Substitutions in an 83-residue minibinder against Csm2

The target is the CRISPR system Cms protein Csm2 from Candidatus Lokiarchaeota archaeon.

Target sequence: MARNEYKVHQKVKDNTDDLLEGNGRLIVDVSEDIGKQTSGRYGVTTNQIRRIFGDLKRYQYREFDPDKIQLIRPKLAYTFSRHNRYQGIDLLLGTIDYLIDKVKTGDQFTNIVNLFESILAYHKKYGGK

Starting binder sequence: SEEEEEEEEFLEELDEAMEILEEGVREMVAEGDTSRNILLYMRDFARWLLFEYRDEPEEWVRRVADALAEAIEAFEAYARANQ

A model of the two together, with the target as the first chain:
């Protein structure tokens, strides 16, 4: 069965505001689930997640601008346009695109970066390479 | 052998990780980021990569650390030459 029906992680859609405000329990729950859904047969490599994380971190060092961080979205779409499109990469890209669209403050952006740091750790835990 | 295959996979993964770091640095330079911001990025990248490899054989961890230190030193030299 195709997995495109879950382009944005459902728990993220249902709890967007709490996640953006840094709910630690939610961050852990979501990041573990995404880590599982990107490893193994879902085909996302650790280096692919690290590339996404790097794009986020580079903007974190700059003065926060809620409009300039939107430029991450087309960059990620372009960067991964030529890669093998497994279900895991679709979920990951869809979820980050959704969250970046909603970020209004630097603190919210930091919370999203923390989420992706956790995804990388859980991806490795569940056999990601 | 199985050990040689594991080492080859490690070296390929390290090469790819270092290429990602280098690409990120080149993008930051092209976009006019400060050397401070670029070094912060490189140090955060290094912290995460070393954390990921922390339970691997000591020889592999040392190679990761050496590659990262060399990349950071190369950027520092570049930044000094372009002040």
């Amino acid at each position: 069965m195709a997995r495109n029906e879950y382009k944005v992680h459902q728990k993220v859609k249902d709890n967007t505001d709490d996640l953006l405000e840094g709910n630690g329990r939610l961050i852990v729950d979501v990041s573990e689930d995404i880590g599982k859904q990107t490893s193994g047969r879902y085909g996302v490599t650790t280096n692919q997640i690290r590339r996404i994380f790097g794009d986020l971190k580079r903007y974190q060092y700059r003065e926060f601008d809620p409009d300039k961080i939107q430029l991450i979205r087309p960059k990620l779409a372009y960067t991964f346009s030529r890669h093998n499109r497994y279900q895991g990469i679709d979920l990951l890209l869809g979820t980050i695109d959704y969250l970046i669209d909603k970020v209004k403050t630097g603190d919210q952006f930091t919370n999203i970066v923390n989420l992706f740091e956790s995804i990388l750790a859980y991806h490795k835990k569940y056999g990601g390479k | 052998s199985e050990e040689e295959e594991e080492e080859e996979e490690f070296l390929e993964e390290l090469d790819e990780a270092m290429e990602i770091l280098e690409e990120g640095v080149r993008e930051m330079v092209a976009e006019g980021d400060t050397s401070r911001n670029i070094l912060l990025y490189m140090r955060d990248f290094a912290r995460w990569l070393l954390f990921e490899y922390r339970d691997e054989p000591e020889e592999w961890v040392r190679r990761v650390a050496d590659a990262l230190a060399e990349a950071i030193e190369a950027f520092e030299a570049y930044a000094r030459a372009n002040q």

All structures and binding outcomes described here are computational predictions, and none comes from an assay.

For I20L, the model expects binding to hold roughly steady. Leucine in binder helix 1 rests against target N47 and R51 as isoleucine does, although binder E16 loses its packing against N47. Either branched hydrophobic side chain seems to fit, and the starting sequence remains the working design.

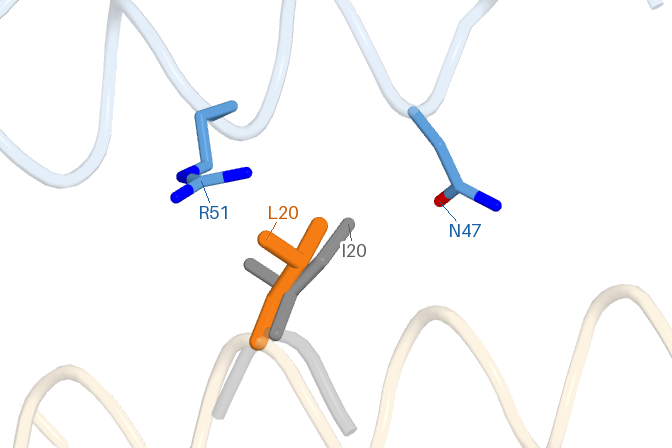
I20L with target N47 and R51, showing the old side chain in gray, the new one in orange and target residues in blue. Each close-up shows one of several predicted models, with close polar atoms joined by dashes; a bond that most other predictions lack is treated as absent in the text.

Given A17R/I20L/E52T, the model would expect greatly diminished binding. In the working design, binder A17 grazes target N47 and R50, and E52 in helix 2 forms a salt bridge with R50. The variant cannot be placed reliably. Adding a positive charge near R50 while removing a negative one may be unfavorable, but neither change is isolated.

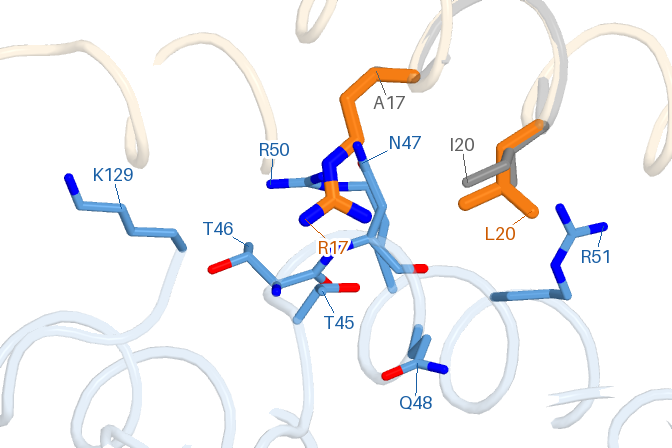
A17R and I20L, overlaid on the earlier pose, with target T45, T46, N47, Q48, R50, R51 and K129.

The binder with D33A is predicted to be a weaker hit than the working design. This loop aspartate pairs with target R62, which alanine cannot do. Loss of that salt bridge is a plausible cause, although the variant's binding geometry is uncertain.

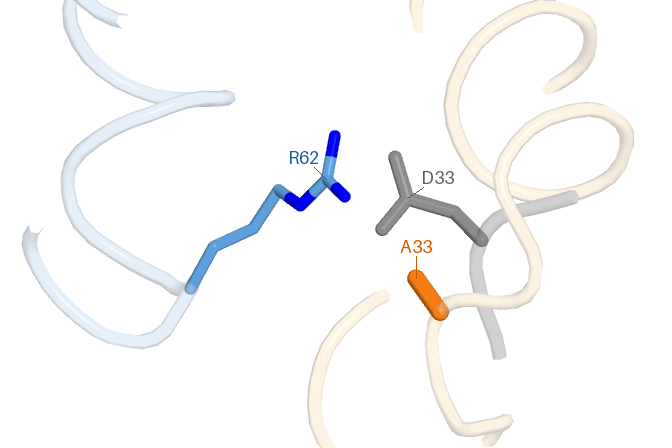
D33A with target R62.

What I20M/E27Y/E31D does to this binder is lower its predicted affinity sharply, leaving no dependable pose. Along helix 1, the original I20 contacts target N47 and R51, E27 pairs with target R58 and K75, and E31 pairs with target R62. Removing one acid and shortening another could disrupt these pairings, though methionine may also contribute.

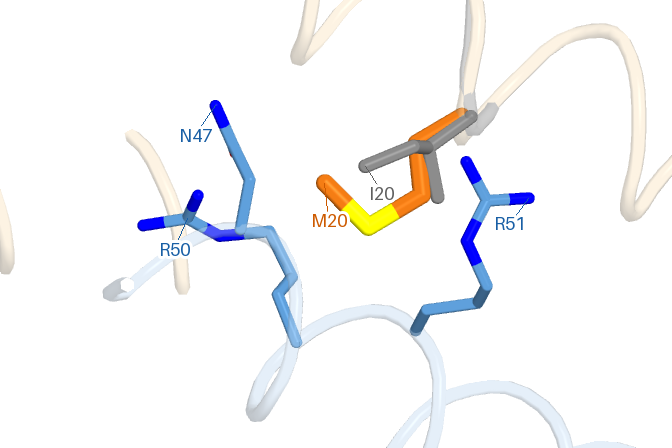
I20M, overlaid on the earlier pose, with target N47, R50 and R51.

The computed effect of I20L/E31R/E52K on binding is strongly negative, and the complex is poorly defined. The acidic partners of target R62 and R50 both become basic. Since I20L alone is tolerated, repulsion from one or both charge reversals is a reasonable inference.

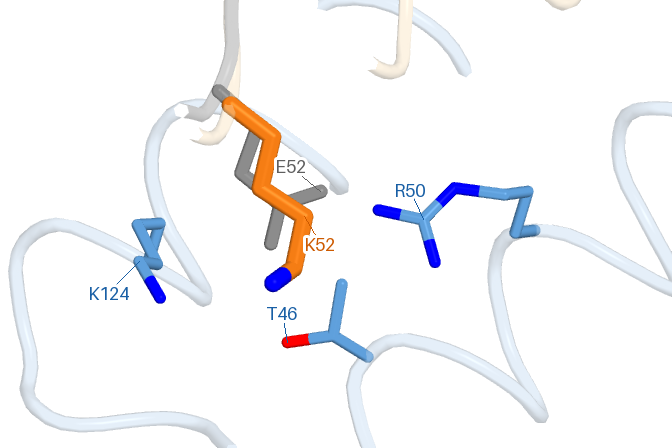
E52K, overlaid on the earlier pose, with target T46, R50 and K124.

Per the model, binding after E16K/E31V/L40Q moves neither clearly up nor down, so the working design stays. Binder position 16 loses its hydrogen bond to target N47 and position 31 its salt bridge to target R62, while Q40 in helix 2 keeps leucine's contact with target Y61. Binder Y41 loses contact with target G54. New hydrogen bonds from binder E13 to target N47 and from Y41 to target R58 may compensate.

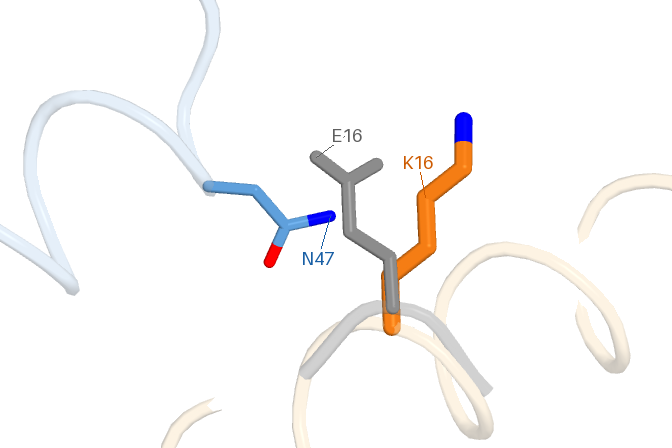
E16K with target N47.

For E27M/D33S/E52R, the model expects binding to fall steeply. The three acids replaced form salt bridges with target R58, K75, R62 and R50. The variant has no trustworthy placement, but losing so much negative charge probably suits this basic surface poorly.

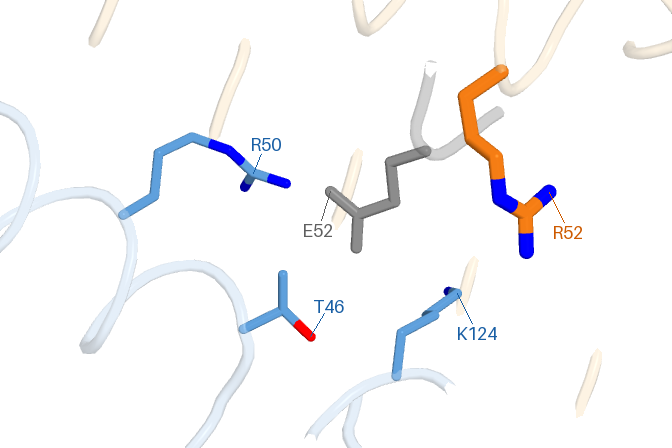
E52R, overlaid on the earlier pose, with target T46, R50 and K124.

Given A17H/D33N/E52R, the model would expect much weaker binding. The variant enlarges a side chain beside target N47, neutralizes the loop partner of target R62 and puts an arginine near target R50. Any of these could matter, and the pose is too uncertain to distinguish them.

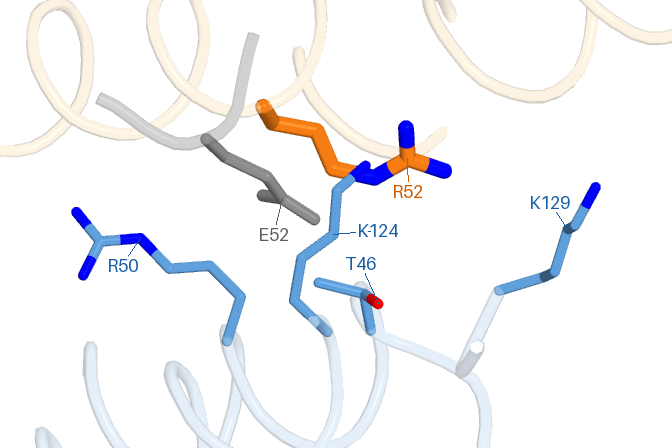
E52R with target T46, R50, K124 and K129.

The binder with G24A/E27D/E52L is a far weaker predicted hit than the working design. It adds a methyl group where helix 1 brushes target R58, shortens the acid reaching target R58 and K75, and removes the acid paired with target R50. With no reliable structure, the cause remains unassigned.

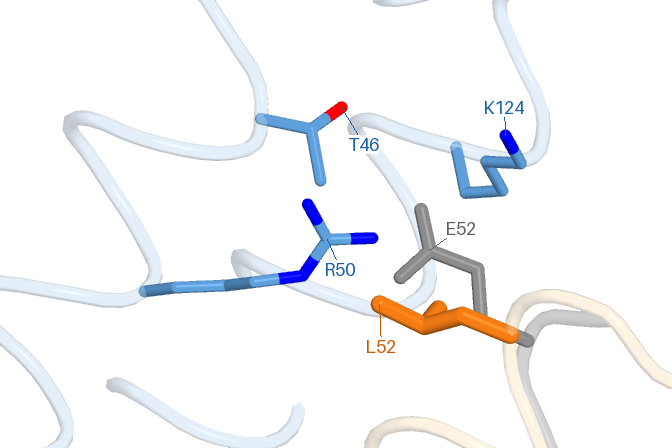
E52L with target T46, R50 and K124.

What E52W does to this binder is raise its modelled affinity. Position 52 gives up the salt bridge with target R50, and the tryptophan instead lies against target T46, L120 and K124, with a backbone hydrogen bond to K124. The broad ring's packing appears to outweigh the lost charge pair, so that loss alone is unlikely to explain the earlier declines. E52W is carried into the working design.

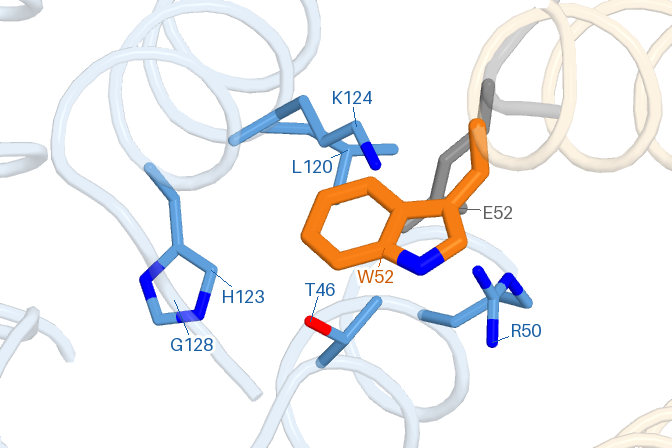
E52W with target T46, R50, L120, H123, K124 and G128.

The predicted effect of E76K on binding is about neutral. Neither glutamate nor lysine at this helix 3 position makes a lasting target contact, which probably explains why the charge reversal is tolerated. It is not retained.

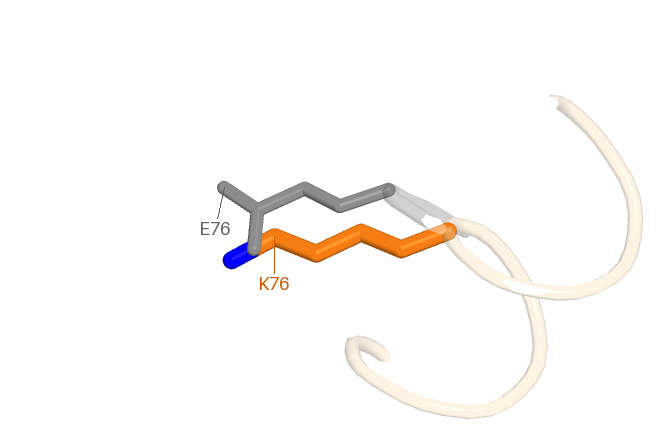
E76K, with no target residue near enough to draw.

Per the model, binding after W48Q stays about level with the working design. The helix 2 tryptophan covers target F53, E117, L120 and A121, whereas glutamine keeps only F53. The extra packing apparently adds little net benefit, though the contacts do not show why. The working design is unchanged.

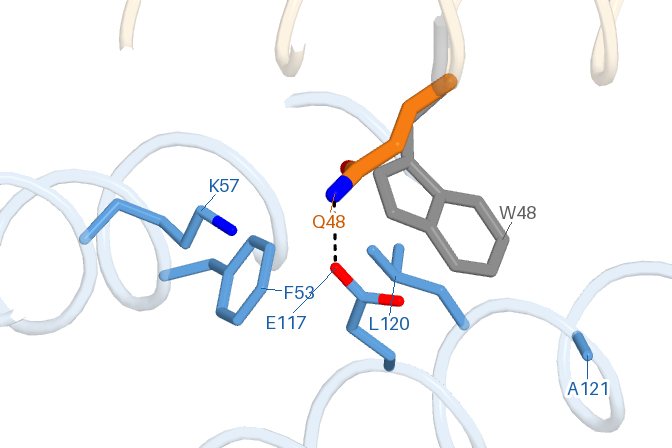
W48Q with target F53, K57, E117, L120 and A121.

For M28Q/F45I/W52K, the model expects binding to drop markedly and finds no convincing pose. In the working design, M28 in helix 1 leans on target R58, F45 in helix 2 on target R50, and W52 on the patch around target L120. Lost packing or the added positive charge could be responsible.

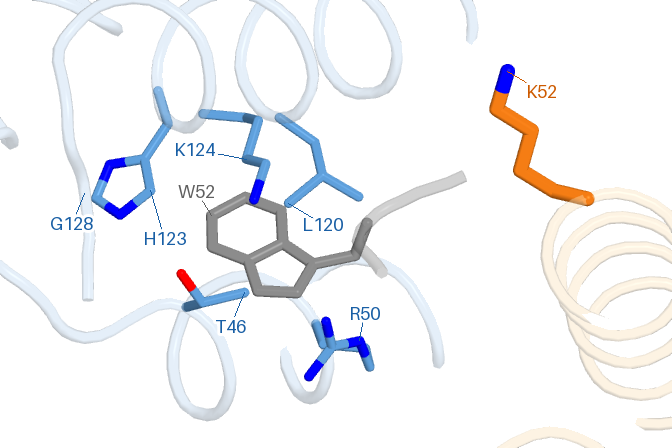
W52K, overlaid on the earlier pose, with target T46, R50, L120, H123, K124 and G128.

Given E16D/A17L/E31Q, the model would expect severely diminished binding. These helix 1 substitutions shorten a hydrogen-bond partner of target N47, add bulk near target N47 and R50, and neutralize a partner of target R62. Positions 16 and 31 tolerate other changes in E16K/E31V/L40Q, so crowding at 17 is plausible, but the uncertain geometry cannot confirm it.

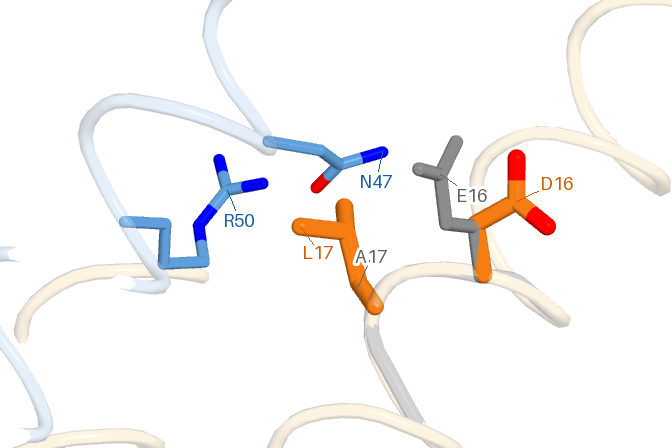
E16D and A17L, overlaid on the earlier pose, with target N47 and R50.

The binder with E23T is modelled as a weaker hit than the working design. E23 in helix 1 forms a salt bridge with target R51, while threonine makes no persistent contact. The shorter, neutral side chain presumably lacks both the reach and the charge to engage the arginine.

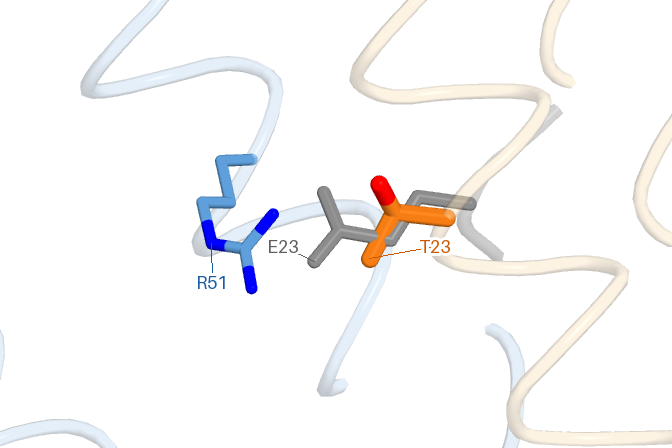
E23T with target R51.

E8A leaves this binder's predicted affinity essentially unchanged. Neither residue at this helix 1 position steadily touches the target, and an accompanying loss of packing between binder E16 and target N47 has no evident cost. The substitution is not kept.

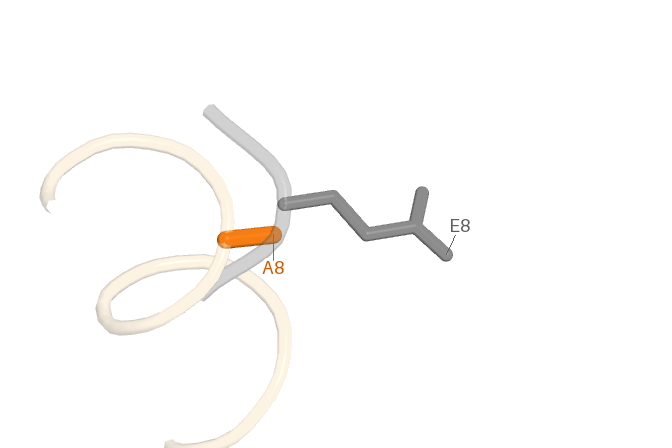
E8A, with no target residue near enough to draw.

The computed effect of N37D on binding is strongly negative. The helix 2 asparagine lies against target Y61 and hydrogen bonds to its backbone, whereas aspartate scarcely meets it. An amide can donate a hydrogen bond to a backbone carbonyl and a carboxylate cannot, which may explain the decline. A new contact between binder W52 and target R50 does not offset it.

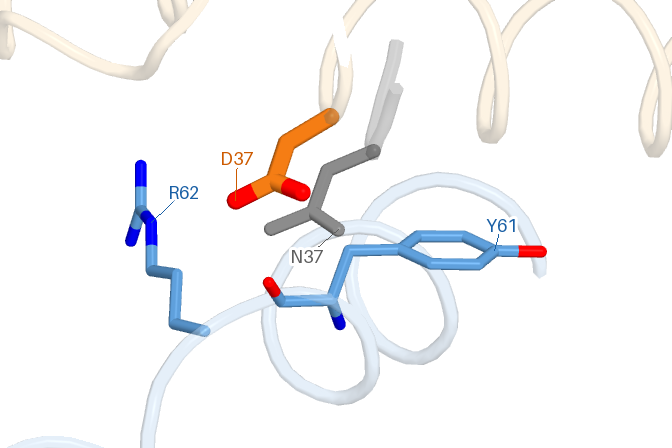
N37D with target Y61 and R62.

Per the model, binding after Y41H moves downward relative to the working design. The helix 2 tyrosine sits against target G54, R58 and Y61, and histidine loses the R58 contact. Its smaller, more polar ring probably fills this site less well.

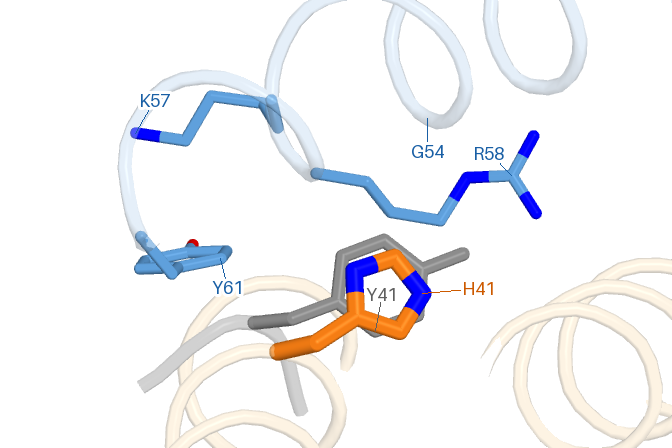
Y41H with target G54, K57, R58 and Y61.

For Y41F/W48Q/W52S, the model expects binding to rise substantially. Binder F41 keeps the contacts with target G54, R58 and Y61 and adds K57. Binder Q48 retains target F53 and L120, gives up E117 and A121, and hydrogen bonds to target R50. Binder S52 trades tryptophan's contacts for another hydrogen bond to R50. A nonpolar ring at 41 and two polar partners for the arginine may both help. W48Q alone is about neutral, and the other two substitutions are not isolated, so the gain belongs to the combination, which becomes the working design.

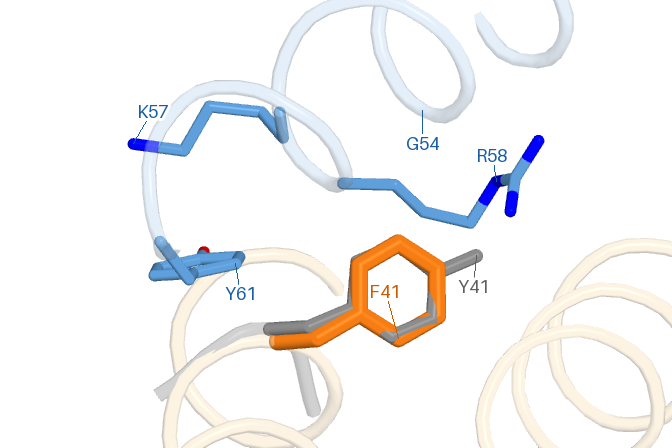
Y41F with target G54, K57, R58 and Y61.

The best design overall differs from the start by Y41F/W48Q/E52S. It is predicted to bind far better than the starting binder, with a confidently modelled interface.

Final binder sequence: SEEEEEEEEFLEELDEAMEILEEGVREMVAEGDTSRNILLFMRDFARQLLFSYRDEPEEWVRRVADALAEAIEAFEAYARANQ

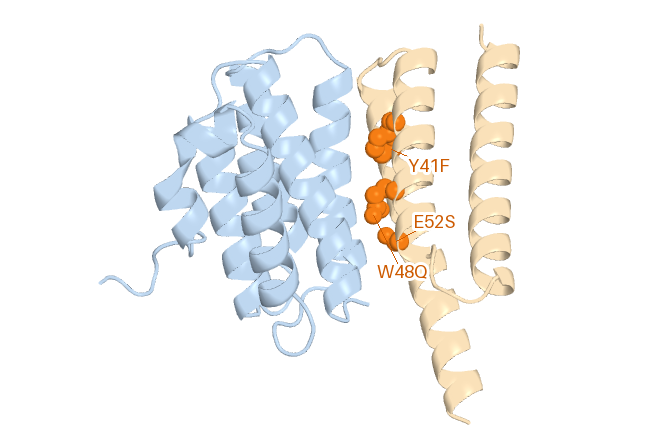
The final complex, with the target in pale blue, the binder in pale orange and the substituted side chains F41, Q48 and S52 as orange spheres.

Against this target, the predictions favor a binder whose helix 2 combines packing with specific hydrogen bonds. Position 37 prefers asparagine to aspartate against the backbone of target Y61, and position 41 suits a six-membered aromatic ring among target G54, K57, R58 and Y61. Binder D44 pairs with target K57, while binder F45 and L49 rest against target R50. Binder Q48 and S52 hydrogen bond to that same arginine, an arrangement favored in combination with F41. Tryptophan at 52 offers an alternative through packing near target L120.

The predictions also favor acids facing the target's basic residues: binder E23 for R51, E27 for R58 and K75, and D33 for R62. Single substitutions support E23 and D33, whereas the evidence for E27 comes only from combinations, and E31 is replaceable in at least one setting. The changes to avoid are removing several of these acids together, losing the amide at 37 and placing histidine at 41. Larger residues at 17 and basic residues at 31 or 52 also look unfavorable, although they appear only alongside other substitutions.